How can a small protein grip a helix whose surface mixes short alanines with long, charged side chains? Alanine offers little area to bury, while lysine, arginine and glutamate are flexible and costly to strip of water. This was the problem posed by a largely helical site on a DUF550 domain-containing protein from Pseudomonadota.

Target sequence: MPSEVWPRLTSGTPFDFHAHLVRQAKFSRNTFGPGRRTQGVSDHIRKELAEIAEAPDDLEEWIDVVILALDGAWRTGASPEQIIATLKAKQAKNEARTWPDWRTADPNKAIEHSKETAP

Starting minibinder, 77 residues: SYEANRRYLDDLGEVIGLAYAAAPDNPKIQAILAEFEAFVEQFNRRTEEDPSYELDESGFDKLDGLMSAILRAAADQ

Modelled complex:
Amino acid sequence: MPSEVWPRLTSGTPFDFHAHLVRQAKFSRNTFGPGRRTQGVSDHIRKELAEIAEAPDDLEEWIDVVILALDGAWRTGASPEQIIATLKAKQAKNEARTWPDWRTADPNKAIEHSKETAP
Amino acid sequence: SYEANRRYLDDLGEVIGLAYAAAPDNPKIQAILAEFEAFVEQFNRRTEEDPSYELDESGFDKLDGLMSAILRAAADQ
Repeated sequence: MPSEVWPRLTSGTPFDFHAHLVRQAKFSRNTFGPGRRTQGVSDHIRKELAEIAEAPDDLEEWIDVVILALDGAWRTGASPEQIIATLKAKQAKNEARTWPDWRTADPNKAIEHSKETAP
Repeated sequence: SYEANRRYLDDLGEVIGLAYAAAPDNPKIQAILAEFEAFVEQFNRRTEEDPSYELDESGFDKLDGLMSAILRAAADQ
């Protein structure tokens, strides 16, 4: 348990993402109701993307999108374990693919994975 | 790299394994697991025969399909 000024704030206990997902889903179900809410969640994400465009250095706006995406994720019926496992697998897939050199890509467009074989 | 390919296979295996554990009698999930296991077995054989072997686009497409199928099957439970 953290107790000092600095170590208390930087606790040796790692962030429990599983517990976070459980808490978020409970809060969201109680406050915003059950169900898919796909259109509502998507509409809210779209609004947050506009906020990001106006203040791209504002971490809070980016985190709002993360929270909304996780709200959509539990509403698919996925358990916290499945959400975490899928997040890891998607990241591992991206790391295993070959990507074009970002220095040659349009910085204002999404970078697509390369269909070329690895060297 | 081999390490990156292995990490992806391991993490996808966890996704499939969680779905199987939640519904071990589901025939769609059983079939997806069997197909994934066969893919991993072939990958292991290929890397033993050719240490430079890596997943290609056809391999990624297959694994994408398995991930999509398992998540749909799990949601239908």

Every structure and binding outcome described here was computed, not measured.

The binder met the target with helices 1 and 3. Helix 1 lay along the target from E81 to A96, while helix 3 reached target K90, K93 and R97. Each variant was made from the best design so far, called the template, and compared with it.

The first variant combined N5->V and L18->K in helix 1. Binder N5 had only grazed target A96, whereas L18 had rested against target E81 and Q82. Per the model, the pair probably lowered affinity, and it was dropped. No reliable binding pose emerged. Charging a packing position may have been costly, but the two mutations were not separated.

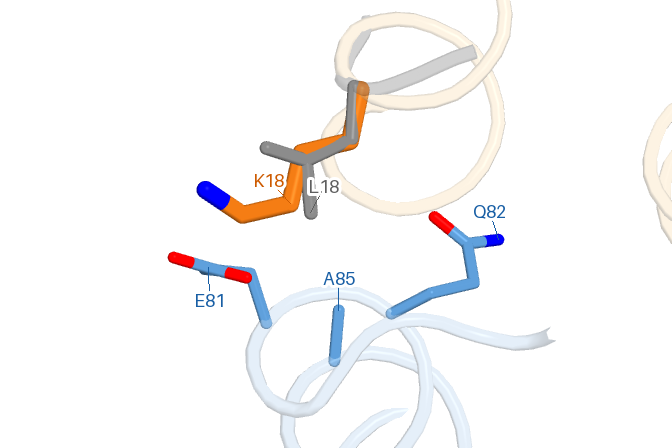
L18->K beside target E81, Q82 and A85, with the old side chain gray, the new one orange and target residues blue. These views use one predicted model apiece and draw its polar contacts as dashes; only those that persist from model to model count as bonds in the text.

Next came A4->L and S68->T. Binder A4 had packed against target A96, and S68, in helix 3, had no lasting contact. The mutations boosted predicted affinity, and both entered the template. L4 reached target E95 as well as A96, while binder D64 gained packing against target K93 and a salt bridge to R97. Leucine plausibly covered more of the target helix, although T68 may have contributed.

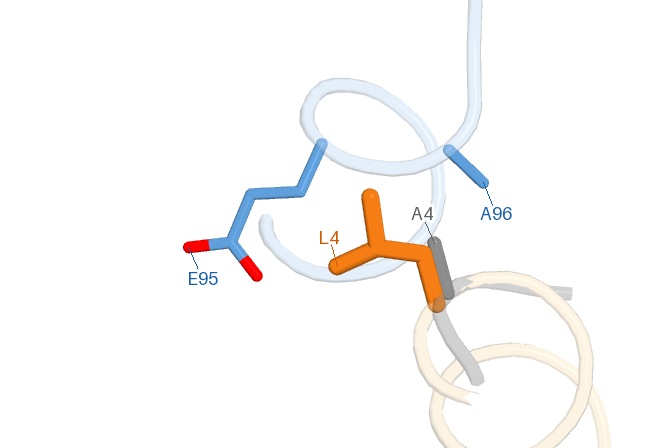
A4->L with target E95 and A96.

Y8->V replaced a helix 1 tyrosine that had lain against target A92 and K93. Next to the template, this variant was predicted to bind far worse, and Y8 stayed. The model could not place the binder with confidence. A broad ring can cover both an alanine and the hydrocarbon stem of a lysine; valine was probably too short, and it is also less suited to a helix.

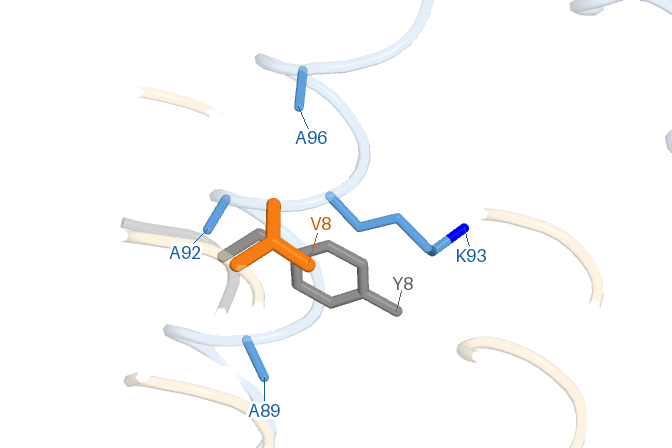
Y8->V with target A89, A92, K93 and A96.

L18->M was paired with A74->E. Binder L18 had contacted target E81 and Q82, while A74, in helix 3, had no regular partner on the target. The model indicated much lower affinity, so neither was kept. With no dependable pose, contacts could not tell whether the flexible methionine or the added charge was responsible.

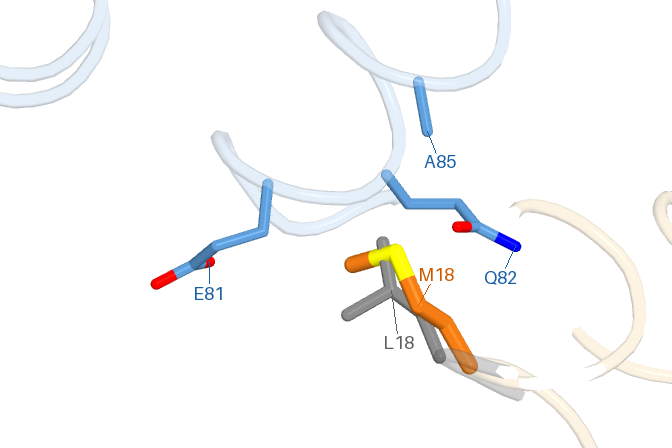
L18->M with target E81, Q82 and A85.

L18->I then changed that same leucine, next to target E81 and Q82, on its own. The mutation improved computed affinity and was carried forward. I18 touched the same residues, so the contacts did not explain the gain. Its branch nearer the backbone may have fitted their side-chain stems more snugly.

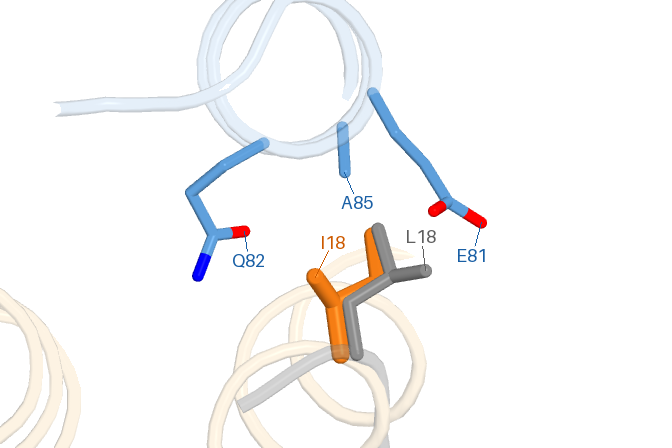
L18->I with target E81, Q82 and A85.

N5->D put a charge where the binder had just brushed target A96. The variant was expected to bind worse than the template and was set aside. D5 remained marginal, but binder F60 lost its packing against target K93, and binder M67 gained contact with target A89. A small shift of helix 3 might have accounted for the loss.

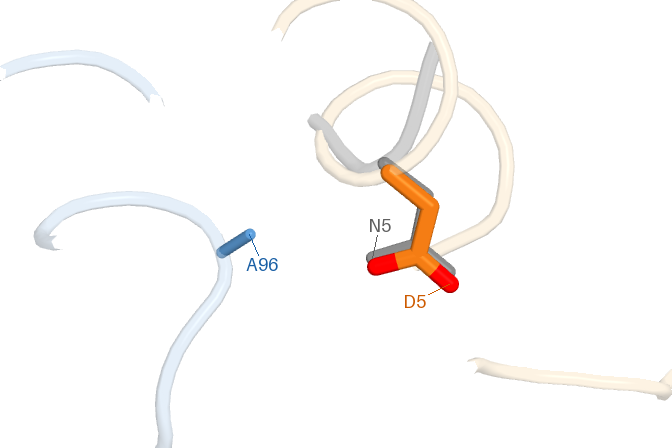
N5->D with target A96.

P27->A and E49->A altered helix 2 residues that had no sustained contact with the target. Per the model, they probably did not alter affinity, and the template stood. Neither alanine engaged the target, and binder V15 lost a contact with target T86 at no evident cost. Both positions seemed to tolerate alanine.

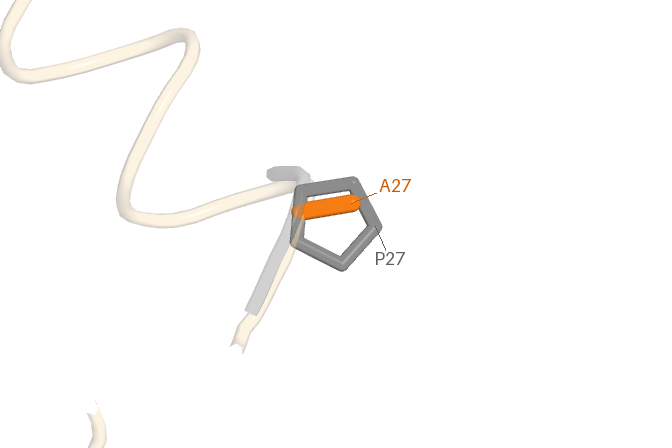
P27->A, with no target residue near enough to draw.

A74->S added a hydroxyl at a helix 3 position lacking steady contact. The mutation spared predicted affinity and was not adopted. S74 skimmed target Q82, probably too lightly to matter. Binder D64 recovered its salt bridge to target R97, which had lapsed with L18->I, while binder V15 lost target T86.

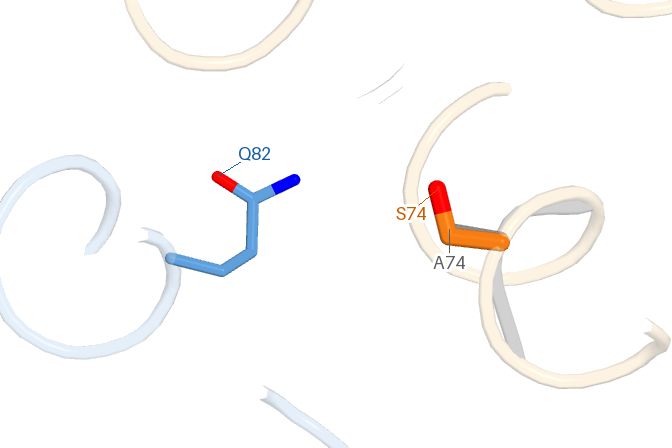
A74->S with target Q82.

A19->T enlarged a helix 1 residue at the fringe of target Q82. Against the template, the variant bound worse in the model, so A19 remained. T19 was still peripheral, but the hydrogen bond from the backbone of binder V15 to target Q82 disappeared. The branched threonine may have disturbed the local helix or displaced the glutamine.

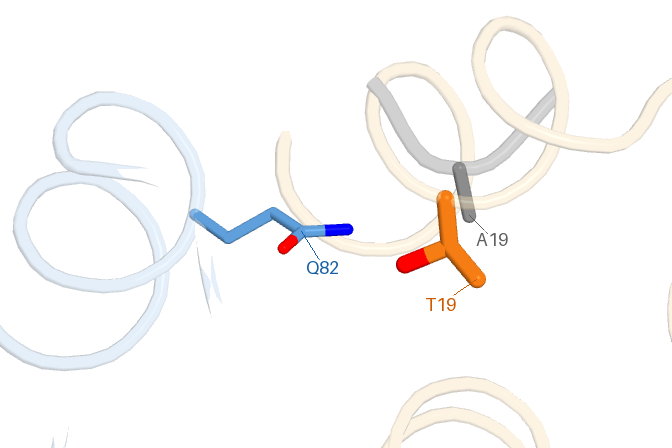
A19->T with target Q82.

V15->H and E57->N changed both contacting helices. Binder V15 had packed against target A85 and T86 alongside its backbone bond to Q82, and binder E57 had formed a salt bridge with target R97. The model suggested a steep fall in affinity, and both were discarded. No convincing complex formed. Histidine may have crowded a tight spot, and neutral asparagine could not replace an ion pair; either could have dominated.

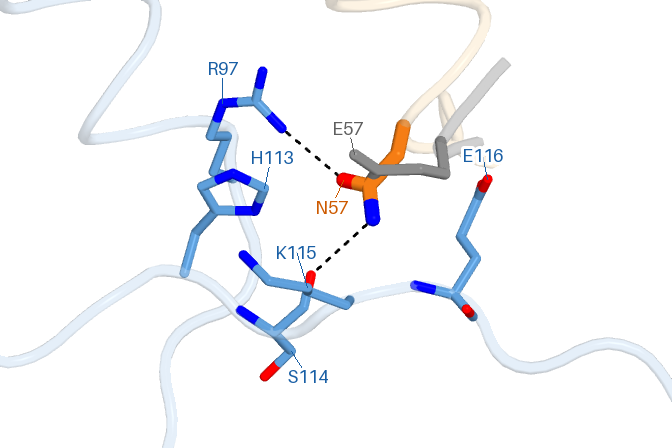
E57->N with target R97 and H113 through E116.

The next variant carried D11->E, Y20->A and A74->S. Binder D11, in helix 1, had sat against target K88, A89 and A92; Y20 and A74 had no stable contacts. Together the mutations raised predicted affinity, and all joined the template. E11 kept the packing and added a salt bridge to target K88, A20 stayed clear, and S74 grazed target Q82. Binder D64 regained target R97 and binder V15 lost target T86, as with A74->S alone. Since that variant had been neutral, glutamate's longer reach was an attractive explanation, though Y20->A could not be excluded.

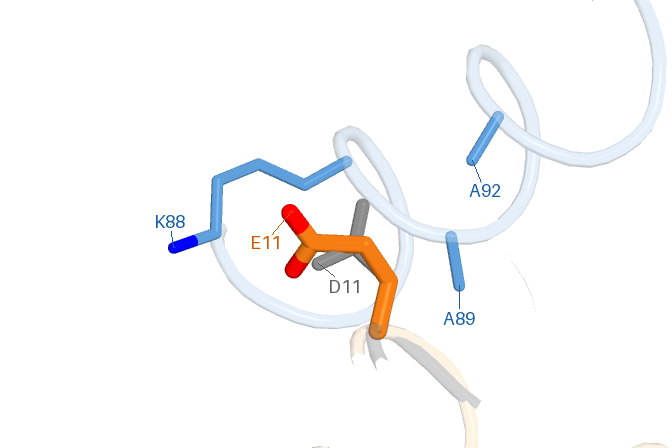
D11->E with target K88, A89 and A92.

D76->A removed a charge near the binder's C terminus that had no persistent target partner. The variant was predicted to bind about as well as the template, which was retained. A76 formed no steady contact either, consistent with a position outside the interface.

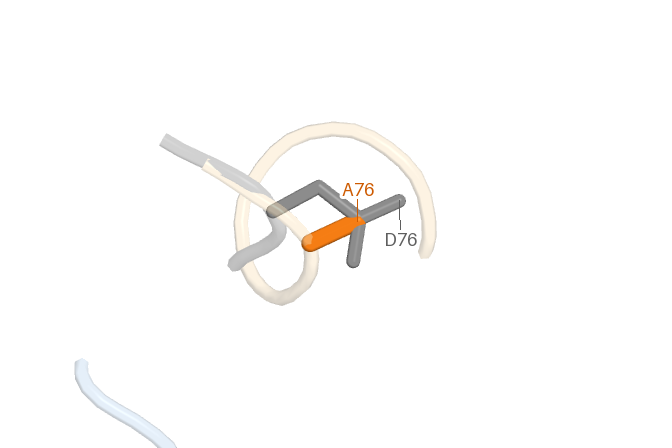
D76->A, with no target residue within drawing range.

E11->F was combined with I18->N. Binder E11 had bridged to target K88 while packing against K88, A89 and A92, and I18 had leaned on target E81 and Q82. By the model's estimate, affinity probably dropped sharply, and the pair was rejected. F11 preserved the packing without the salt bridge, and N18 exchanged its packing for a hydrogen bond to target Q82. Binder Y8 and V15 gained target A89 and T86 respectively, while binder D64 lost target R97. The new contacts apparently could not repay the lost ion pairs and nonpolar fit.

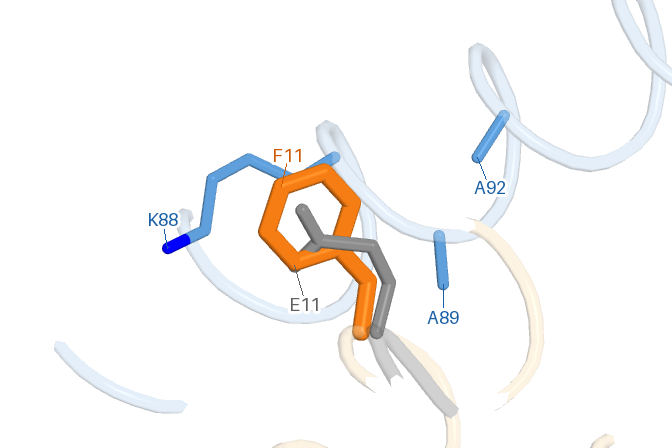
E11->F with target K88, A89 and A92.

L33->K in helix 2 and S58->A in helix 3 changed residues with no consistent target contact. These mutations boosted computed affinity and became part of the template. Neither new residue engaged the target, leaving the gain unexplained by contacts. An effect on the binder's own fold was possible, since alanine favors helices more than serine does.

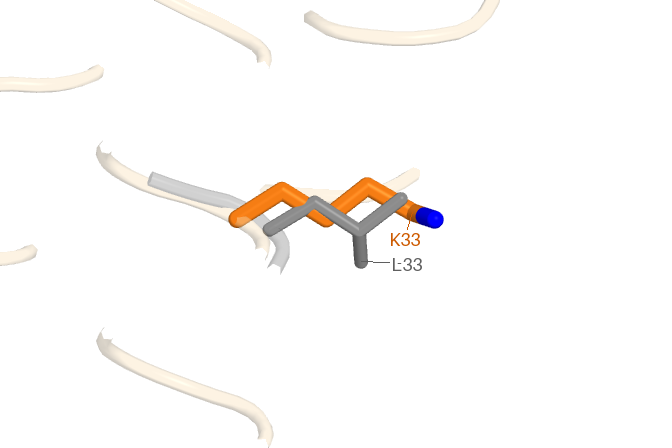
L33->K, with no target residue close enough to show.

L12->V and F60->V followed. Binder L12, in helix 1, had lightly touched target A89, while F60, in helix 3, had spanned target K93, A96 and R97. Next to the template, the variant was modelled as binding far worse and was not kept. V12 stayed marginal, and V60 held only target R97. Binder L4 lost target A96 as Y8 gained it, binder D61 paired with target R97, and binder D64 traded target R97 for K90. Losing the ring probably unsettled the interface, though L12->V may have shared the blame.

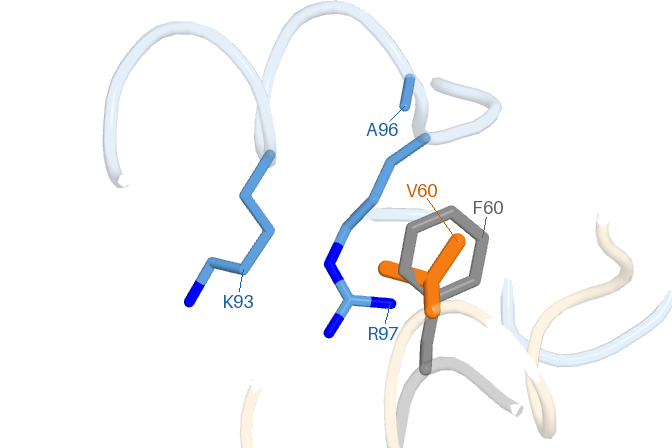
F60->V with target K93, A96 and R97.

N5->D returned on the updated template, where binder N5 still just reached target A96. Per the model, it probably left affinity unchanged, and N5 was kept. D5 made the same slight contact, and this time binder F60 kept target K93. The earlier penalty thus seemed to reflect the surrounding sequence or prediction noise.

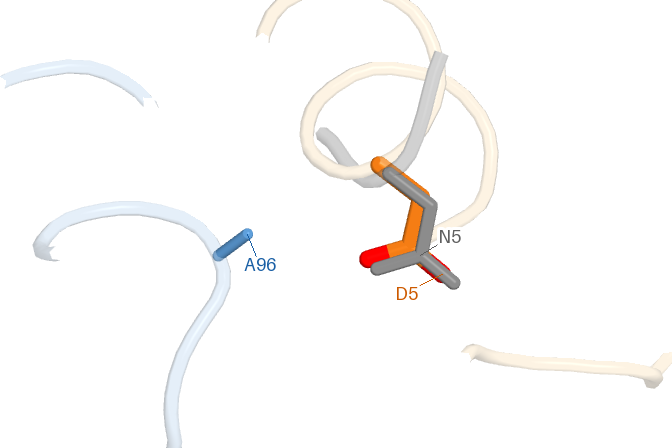
N5->D beside target A96.

V15->I was tested with E57->D. Binder V15 had packed against target A85 and bonded through its backbone to Q82, while binder E57 had paired with target R97. The mutations severely compromised predicted affinity, and the template held. I15 touched target A85, T86 and A89 but lost the backbone bond. D57 left target R97 for the loop at K115 and E116, hydrogen bonding to the backbone of E116 while sitting near its negative charge. Binder R7 gained a salt bridge to target E95. Each mutation added or removed only a methylene, yet together they apparently traded well-matched interactions for poorer ones.

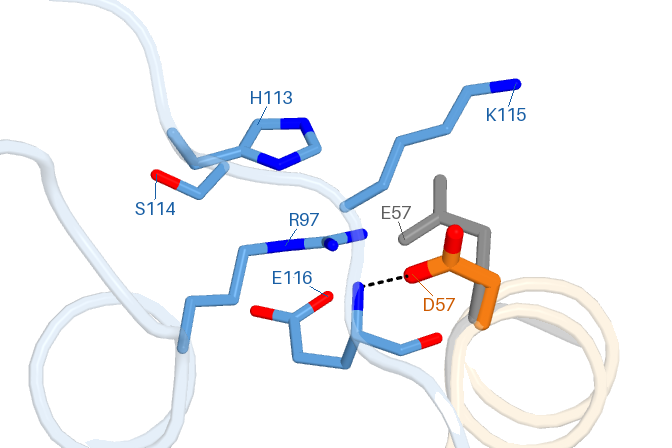
E57->D with target R97 and H113 through E116.

The best design overall carried A4->L, D11->E, L18->I, Y20->A, L33->K, S58->A, S68->T and A74->S. It was predicted to bind far better than the starting design, with a confidently modelled interface.

Final sequence: SYELNRRYLDELGEVIGIAAAAAPDNPKIQAIKAEFEAFVEQFNRRTEEDPSYELDEAGFDKLDGLMTAILRASADQ

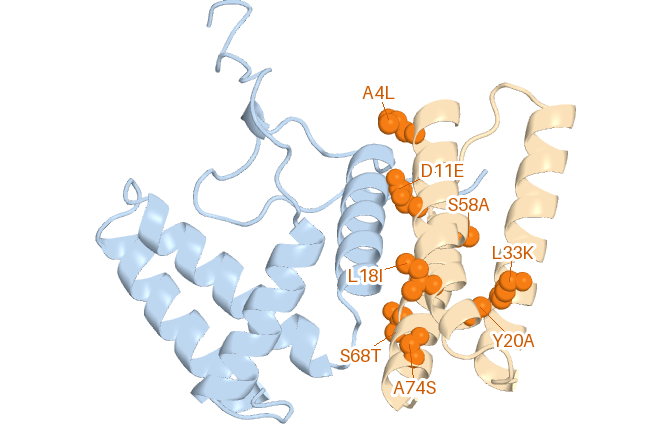
The final complex, with the target pale blue, the binder pale orange and side chains that differ from the start as orange spheres.

The predictions favored a binder that covered this target's alanines and side-chain stems with nonpolar groups and met its positive charges with acids. On helix 1, that meant leucine at 4 over target E95 and A96, an aromatic ring at 8 over target A92 and K93, compact valine at 15 on target A85 with its backbone bonded to Q82, and isoleucine at 18 against target E81 and Q82. Glutamates at binder 11 and 14 paired with target K88. On helix 3, the favored design placed phenylalanine at 60 across target K93, A96 and R97, glutamate at 57 by target R97, and aspartate at 64 by target K93 and R97. Binder M67 and L71 added packing against target K90 and Q82 respectively.

The clearest changes to avoid, according to the model, were valine at binder position 8 and threonine at 19. Paired mutations also argued, less directly, against shrinking binder F60, enlarging V15, making position 18 polar or flexible, removing the acid at 11, and shortening or neutralizing E57.